Designing a nanobody against a SKP1-like protein

The target is a SKP1-like protein from flowering plants (Mesangiospermae): MSSLKKISLRSSDGEVFEVEEAVALESQTIKFLIEDDCAGSDIPISNVTSNILAKVLEYLKRHVEADDKAADDKAAADNDLKVFDAEFVKVDQKTLFDLILAANYLNIKGLLDLTCQTVADMIKGKTPEEIRKTFNIKNDFTPEEEEEVRRENAWAFE

The starting nanobody, numbered sequentially along its chain: DVQLVESGGGLVQPGGSLRLSCAASGRTFSSDVVGWFRQAPGKAREFVVAIYKETPIGDAVSLEGRFTISRDNAKNTVYLQINSLRPEDTAVYYCASLSILGLILFGNPENADYWGQGTLVTVSS

Predicted structure:
């Protein structure tokens, strides 16, 4: 029996997204929040902007749909997902990194694996210096600078 | 917590080969970046090579492709195959684990979360 229940998610910049519960439950973070929430109000996703959250939900919806279609024709569903995933990660570097942080925060293993593999492919065979150039990261952080970067991104490692 | 244990070091003749192992316990590290580093006596520790899942990343040009990294996720173990060994390869070899997120933020595999105690490779001339 398919779920018709909708979950409302609010991005960090205030946009509300309604999605089927089955889609929302693919995020372990959102699943935990749903299970703890007694009210039917919007679930805030405080550190993910609307444009990134939209892409995350696009990924989840397509993967849930593919799971449903695999019951009828697994080969076609698998091929469709391969095509979708390949196109999905054709994004600029900032968007790619934002997706990685969001996938880790929202605990979406498939999305995290896909986006992290994409980064690994970008830096395959590169030295540390070449990696920093690829990502436009400054050379040699001071300990104070590293701590500031960790603080600014701490939300993603929870 | 992750604990890393290197093994496979030893004494080898020039031109020989060794396979080093890095076994992890405490949690699965299939999603981590695992790197190999080495430190010769009196020298700074230097990066050798790393791997994310099946994708090698970071490869020191001075090693001329003589070092190959691989992993076996079922055993939670990463391997370093070292071929055509030279006396200058003599060092303590360390494995280290870091998240790919740490690599993205800092671009430096030396910002690893966990380090092993090392395994000694000696190449006698």
């Amino acid at each position: 029996m398919s779920s018709l229940k909708k979950i409302s998610l609010r991005s960090s910049d205030g946009e509300v997204f309604e999605v089927e519960e089955a889609v929302a439950l693919e995020s372990q973070t959102i699943k935990f929040l749903i299970e703890d929430d007694c009210a039917g109000s919007d679930i805030p996703i405080s550190n993910v902007t609307s444009n990134i959250l939209a892409k995350v939900l696009e990924y989840l919806k397509r993967h849930v749909e593919a799971d449903d279609k695999a019951a009828d024709d697994k080969a076609a569903a698998d091929n469709d997902l391969k095509v979708f995933d390949a196109e999905f990660v054709k994004v600029d570097q900032k968007t790619l990194f934002d997706l990685i942080l969001a996938a880790n925060y929202l605990n979406i293993k498939g999305l995290l694996d896909l986006t992290c593999q994409t980064v690994a492919d970008m830096i395959k065979g590169k030295t540390p210096e070449e990696i920093r150039k690829t990502f436009n990261i400054k050379n040699d952080f001071t300990p104070e600078e590293e701590e500031e970067v960790r603080r600014e991104n701490a939300w993603a490692f929870e | 917590d992750v604990q890393l244990v290197e093994s496979g070091g030893g004494l080898v003749q020039p031109g020989g080969s060794l396979r080093l192992s890095c076994a992890a316990s405490g949690r699965t590290f299939s999603s981590d970046v695992v790197g190999w580093f080495r430190q010769a006596p009196g020298k700074a520790r230097e990066f050798v090579v790393a791997i994310y899942k099946e994708t090698p990343i970071g490869d020191a040009v001075s090693l001329e492709g003589r070092f190959t990294i691989s992993r076996d996720n079922a055993k939670n173990t990463v391997y370093l195959q070292i071929n055509s060994l030279r006396p200058e390869d003599t060092a303590v070899y360390y494995c280290a684990s870091l998240s790919i997120l740490g690599l993205i933020l800092f671009g430096n595999p030396e910002n690893a979360d966990y380090w092993g105690q090392g395994t000694l490779v000696t190449v006698s001339s």

Every structure and outcome here is a computed prediction, not a laboratory measurement.

Candidate 1. Consider P56V/G102R/N111F. Does it raise, lower or preserve binding to the target? Prediction: it raises it, giving the best design so far. In the binder's CDR2, P56 only grazes the target, whereas V56 makes a backbone-to-backbone hydrogen bond with target G125. Valine has the backbone NH that proline lacks, which may explain this. In CDR3, F111 trades a hydrogen bond to target E146 for packing against E146 and F141. The binder's R102 rests against target R150 and F157, though this brings like charges together. All three replacements carry forward, their separate contributions unresolved.

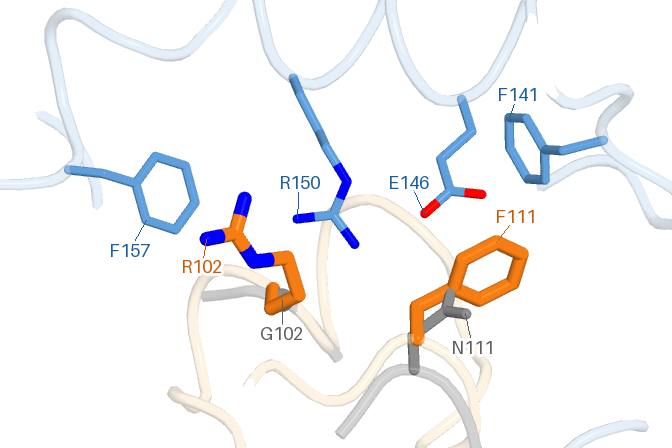
N111F and G102R near target F141, E146, R150 and F157, with old side chains gray, new ones orange and target residues blue. Each close-up shows one of several predicted models, with close polar atoms joined by dashes; a bond that most other predictions lack is treated as absent in the text.

Candidate 2. Does the R102G variant retain less affinity than the best design so far? Prediction: no, it holds more, and the replacement stays. Glycine gives up the packing on target R150 and only brushes F157, but it also removes a positive charge beside R150. That repulsion probably costs more than the packing earns. Since this restores the original residue, the earlier gain appears to come from P56V, N111F or both.

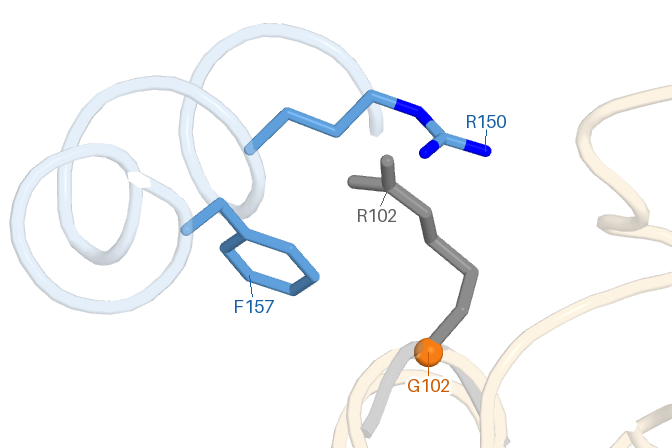
R102G beside target R150 and F157.

Candidate 3. In which direction does G58L/L103W/N108Y push binding? Prediction: steeply downward. Binder L58 reaches target I131 but loses glycine's backbone hydrogen bond with K126. In CDR3, W103 meets target I123 just as leucine does, and Y108 adds packing and a hydrogen bond to R132. Meanwhile, binder Y52 and T55 let go of target Q117. A disturbed CDR2 plausibly outweighs the additions, and the candidate is dropped.

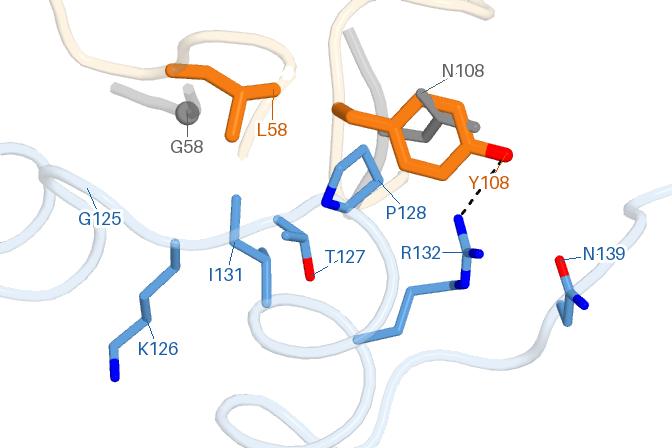
G58L and N108Y with target K126, P128, I131 and R132.

Candidate 4. Take F106S/P109A. Does binding rise, fall or hold? Prediction: it falls, so neither replacement stays. The binder's F106 lies against target F141, E146, V149 and R150, while small, polar serine makes no lasting contact. Binder A109 keeps proline's contact with target P128. Losing the aromatic ring is the likelier cause, though alanine could also loosen the loop.

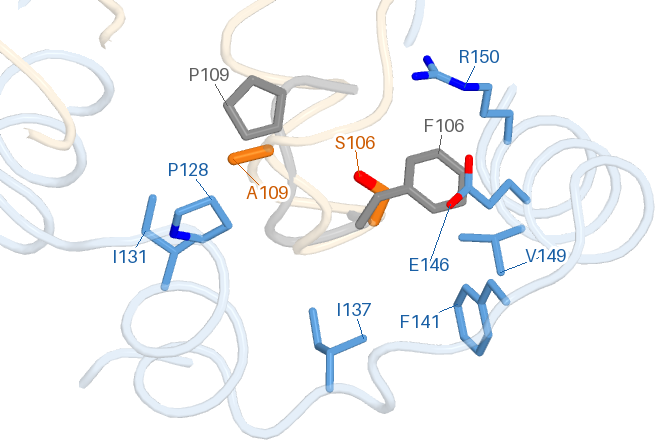
F106S and P109A with target P128, F141, E146, V149 and R150.

Candidate 5. Does F106I/N108W retain less affinity than the best design so far? Prediction: yes, far less. Binder I106 stays hydrophobic but misses target V149. Binder W108 keeps target P128 and adds a backbone hydrogen bond with R132. Nearby, binder L103, I104 and L105 lose target I123, F135 and V149, respectively. A branched side chain and a bulky one may together unseat this stretch of CDR3. The pair is discarded.

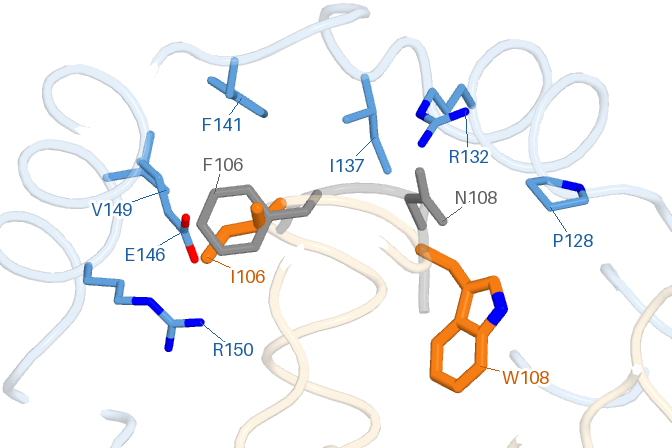
F106I and N108W with target P128, R132, F141, V149 and R150.

Candidate 6. Which way does V56L/L105G move binding? Prediction: sharply downward, and the candidate is set aside. Binder L56 preserves the backbone bond to target G125. Binder G105, however, has no side chain to take over leucine's place against target V149, N153 and F157. The nanobody shifts, gaining some contacts while its L101 leaves target N104 and F157. This suggests that L105 helps anchor CDR3.

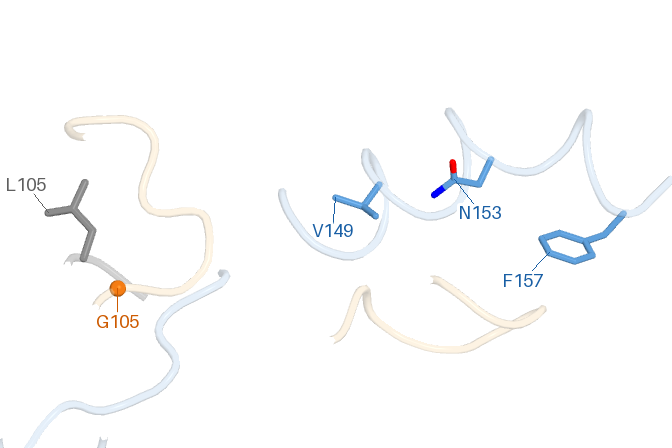
L105G beside target V149, N153 and F157.

Candidate 7. Consider V56I/I100M. Does it raise, lower or preserve binding? Prediction: it raises it, and this becomes the best design so far. Binder I56 holds the same backbone bond to target G125. In CDR3, M100 keeps isoleucine's contacts with target C116 and V119 and extends to A120, while binder L101 picks up target A156. Long, flexible methionine may fit this nonpolar helix face better, although the gain belongs to the pair.

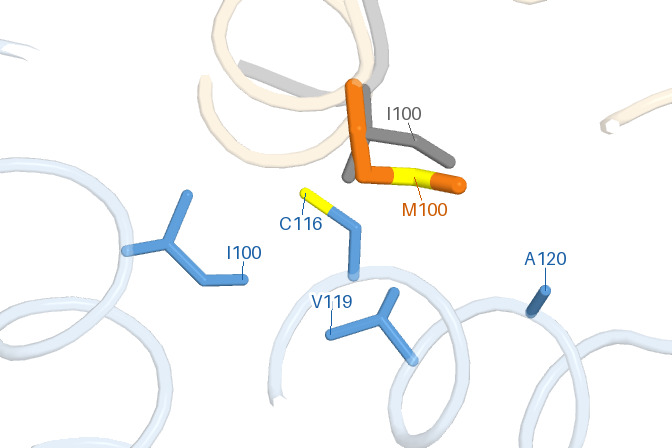
I100M against target I100, C116, V119 and A120.

Candidate 8. Does I57V/F106Y hold less affinity than the best design so far? Prediction: yes, it holds less, and is not kept. Binder V57 still meets target I123 and also touches A120. Binder Y106 keeps most of phenylalanine's partners but loses target R150, as does the backbone hydrogen bond involving binder F111. The added hydroxyl may fit poorly here, though the smaller valine could contribute too.

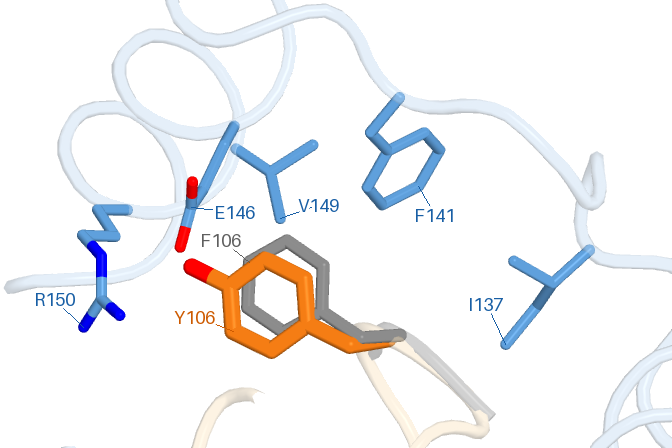
F106Y among target I137, F141, E146, V149 and R150.

Candidate 9. In which direction does I57W push binding? Prediction: strongly downward, so isoleucine stays. Tryptophan keeps target I123 and reaches I131, but binder Y52, L103 and I104 lose target Q117, I123 and F135, respectively. With only one replacement, the responsibility is clear. The large ring probably crowds a spot where CDR2 and CDR3 both approach the target.

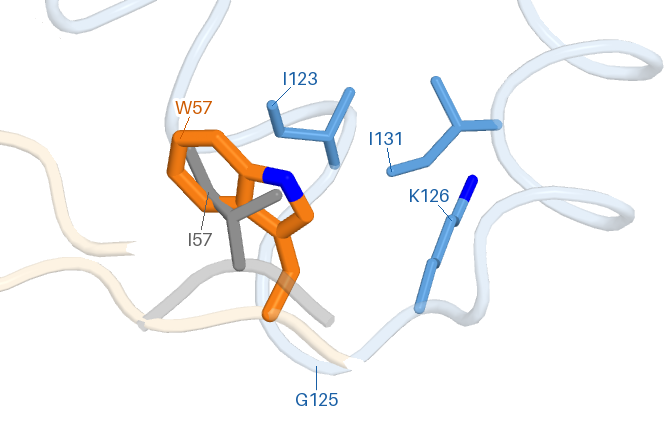
I57W near target I123, G125, K126 and I131.

Candidate 10. Take I57F/M100W/L101M. Does binding rise, fall or hold? Prediction: it falls a long way, and all three are dropped. Binder F57 reaches target I131, as tryptophan does. Binder W100 adds no partners beyond methionine's, and binder M101 loses target I100 and A156. The nanobody settles differently, with its I104 leaving target V119 and F135. Excess bulk at binder position 57 fits the previous result, but the other replacements may share the blame.

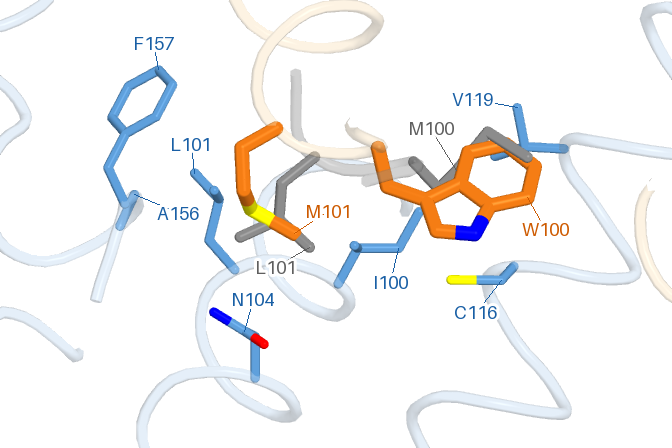
L101M and M100W with target I100, L101, N104, C116, V119 and F157.

Candidate 11. Does the G107E variant retain less affinity than the best design so far? Prediction: yes, much less, so glycine remains. The binder's G107 sits in light contact with target P128, I131, R132, F135 and I137. Glutamate finds no stable partner, the binding position shifts, and binder L101, L103 and L105 each lose contacts. This tight, largely nonpolar spot probably has no room for a charged side chain, and the loop may also need glycine's backbone freedom.

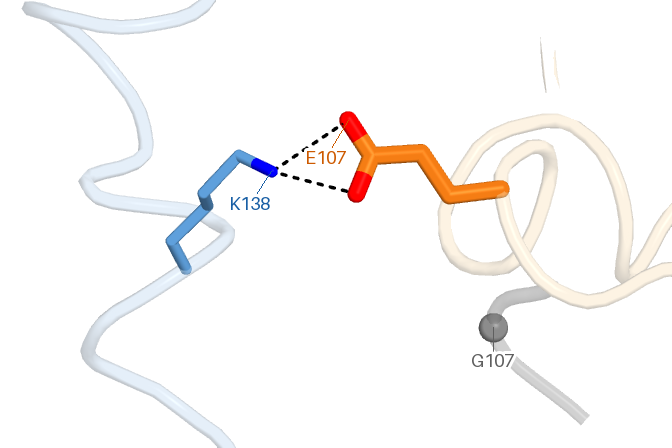
G107E with target K138, the old binder laid onto the new pose.

Candidate 12. Which way does D59I/S99L move binding? Prediction: far downward, and neither is retained. Binder position 59 only skims the target's loop around T127 with either side chain. In CDR3, L99 firms up serine's faint contact with target F157, yet binder L101, L103 and F106 lose target A156, I123 and R150, respectively. These contacts do not readily explain so large a drop.

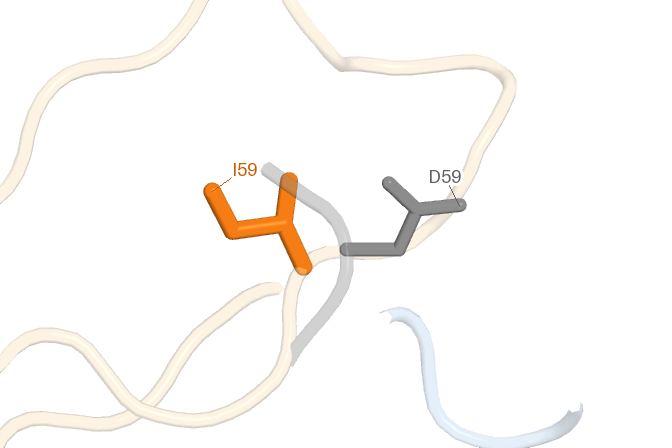
D59I, with the old binder laid onto the new pose and no target residue close enough to draw.

Candidate 13. Consider M100D/F106M. Does it raise, lower or preserve binding? Prediction: it lowers it greatly, and the candidate is rejected. No reliable bound arrangement emerges, so the new contacts are unknown. Aspartate would bring a charge to the nonpolar patch of target C116, V119 and A120, and methionine removes the ring beside target F141. Either could be damaging.

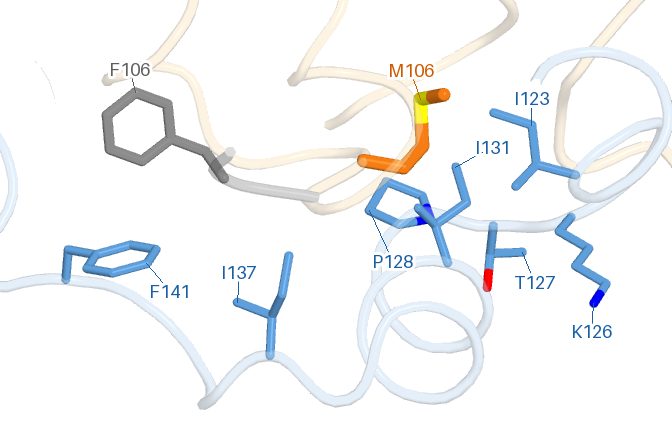
F106M with target I131, I137 and F141, the variant laid onto the earlier design's pose.

Candidate 14. Does I56F/I104Y/F106S keep less affinity than the best design so far? Prediction: yes, far less, and it goes no further. Binder F56 retains the bond to target G125. Binder Y104 keeps target F97, I100, V119 and F135 and adds a hydrogen bond to the backbone of Q93. Binder S106 merely brushes target E146, and binder F111 loses target F141. The missing ring at 106 is again a suspect, though the larger drop hints that the new aromatics may cost something too.

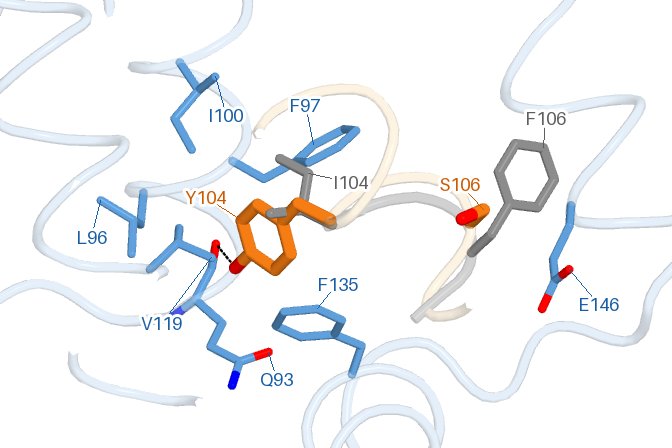
I104Y and F106S with target Q93, F97, I100, V119, F135 and E146.

Candidate 15. In which direction does G58S/L105W/F106R push binding? Prediction: steeply downward, leaving the best design so far unchanged. The nanobody shifts, and its S58 and I56 lose the backbone bonds to target K126 and G125. Binder W105 moves from leucine's site to target F97 and L101. Binder R106 only grazes target I137, perhaps repelled from its old site by R150. Both loops lose their usual footing, so no single cause stands out.

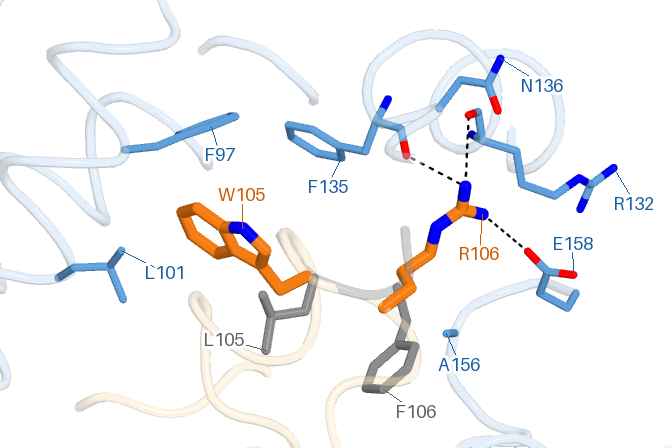
F106R and L105W with target F97, L101, R132, F135 and A156.

The best design overall is candidate 7, which differs from the start by P56I/I100M/N111F. It is predicted to bind far better than the starting nanobody, with a confidently modelled interface.

Its sequence is: DVQLVESGGGLVQPGGSLRLSCAASGRTFSSDVVGWFRQAPGKAREFVVAIYKETIIGDAVSLEGRFTISRDNAKNTVYLQINSLRPEDTAVYYCASLSMLGLILFGNPEFADYWGQGTLVTVSS

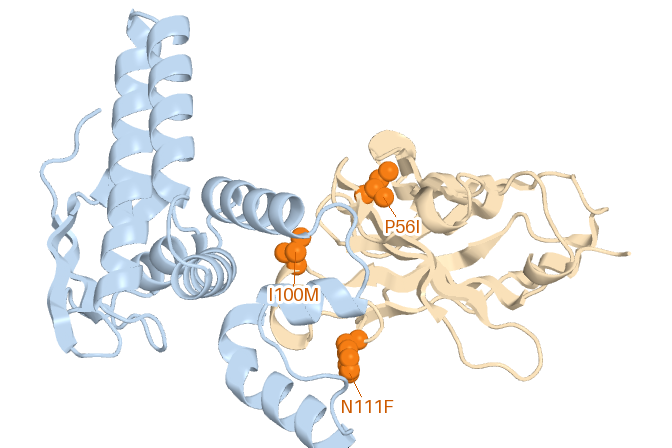
The final complex, with the target pale blue, the binder pale orange and side chains that differ from the start as orange spheres.

What does this target want from a binder? The predictions favor a hydrophobic CDR3 fitted closely to its helices. Binder M100 covers target C116, V119 and A120, while binder L101, L103, I104 and L105 supply medium-sized aliphatic side chains to the surface that includes target F97, I100, I123, V149 and F157. Phenylalanines at binder 106 and 111 meet target F141 and E146. Every candidate that replaces F106 fares worse, although each also carries other changes.

In CDR2, the predictions favor backbone hydrogen bonds to target G125 and K126, with valine or isoleucine at binder 56, isoleucine at 57 and glycine at 58. Polar contacts complete the modelled interface: binder K53 pairs with target D113, binder T55 with target Q117, and binder D113 with target R150.

The clearest things to avoid, each predicted from a single replacement, are arginine at binder 102 beside target R150, tryptophan at 57 and glutamate in place of G107. More broadly, a bigger side chain that gains a contact is a poor trade when its neighbors lose theirs.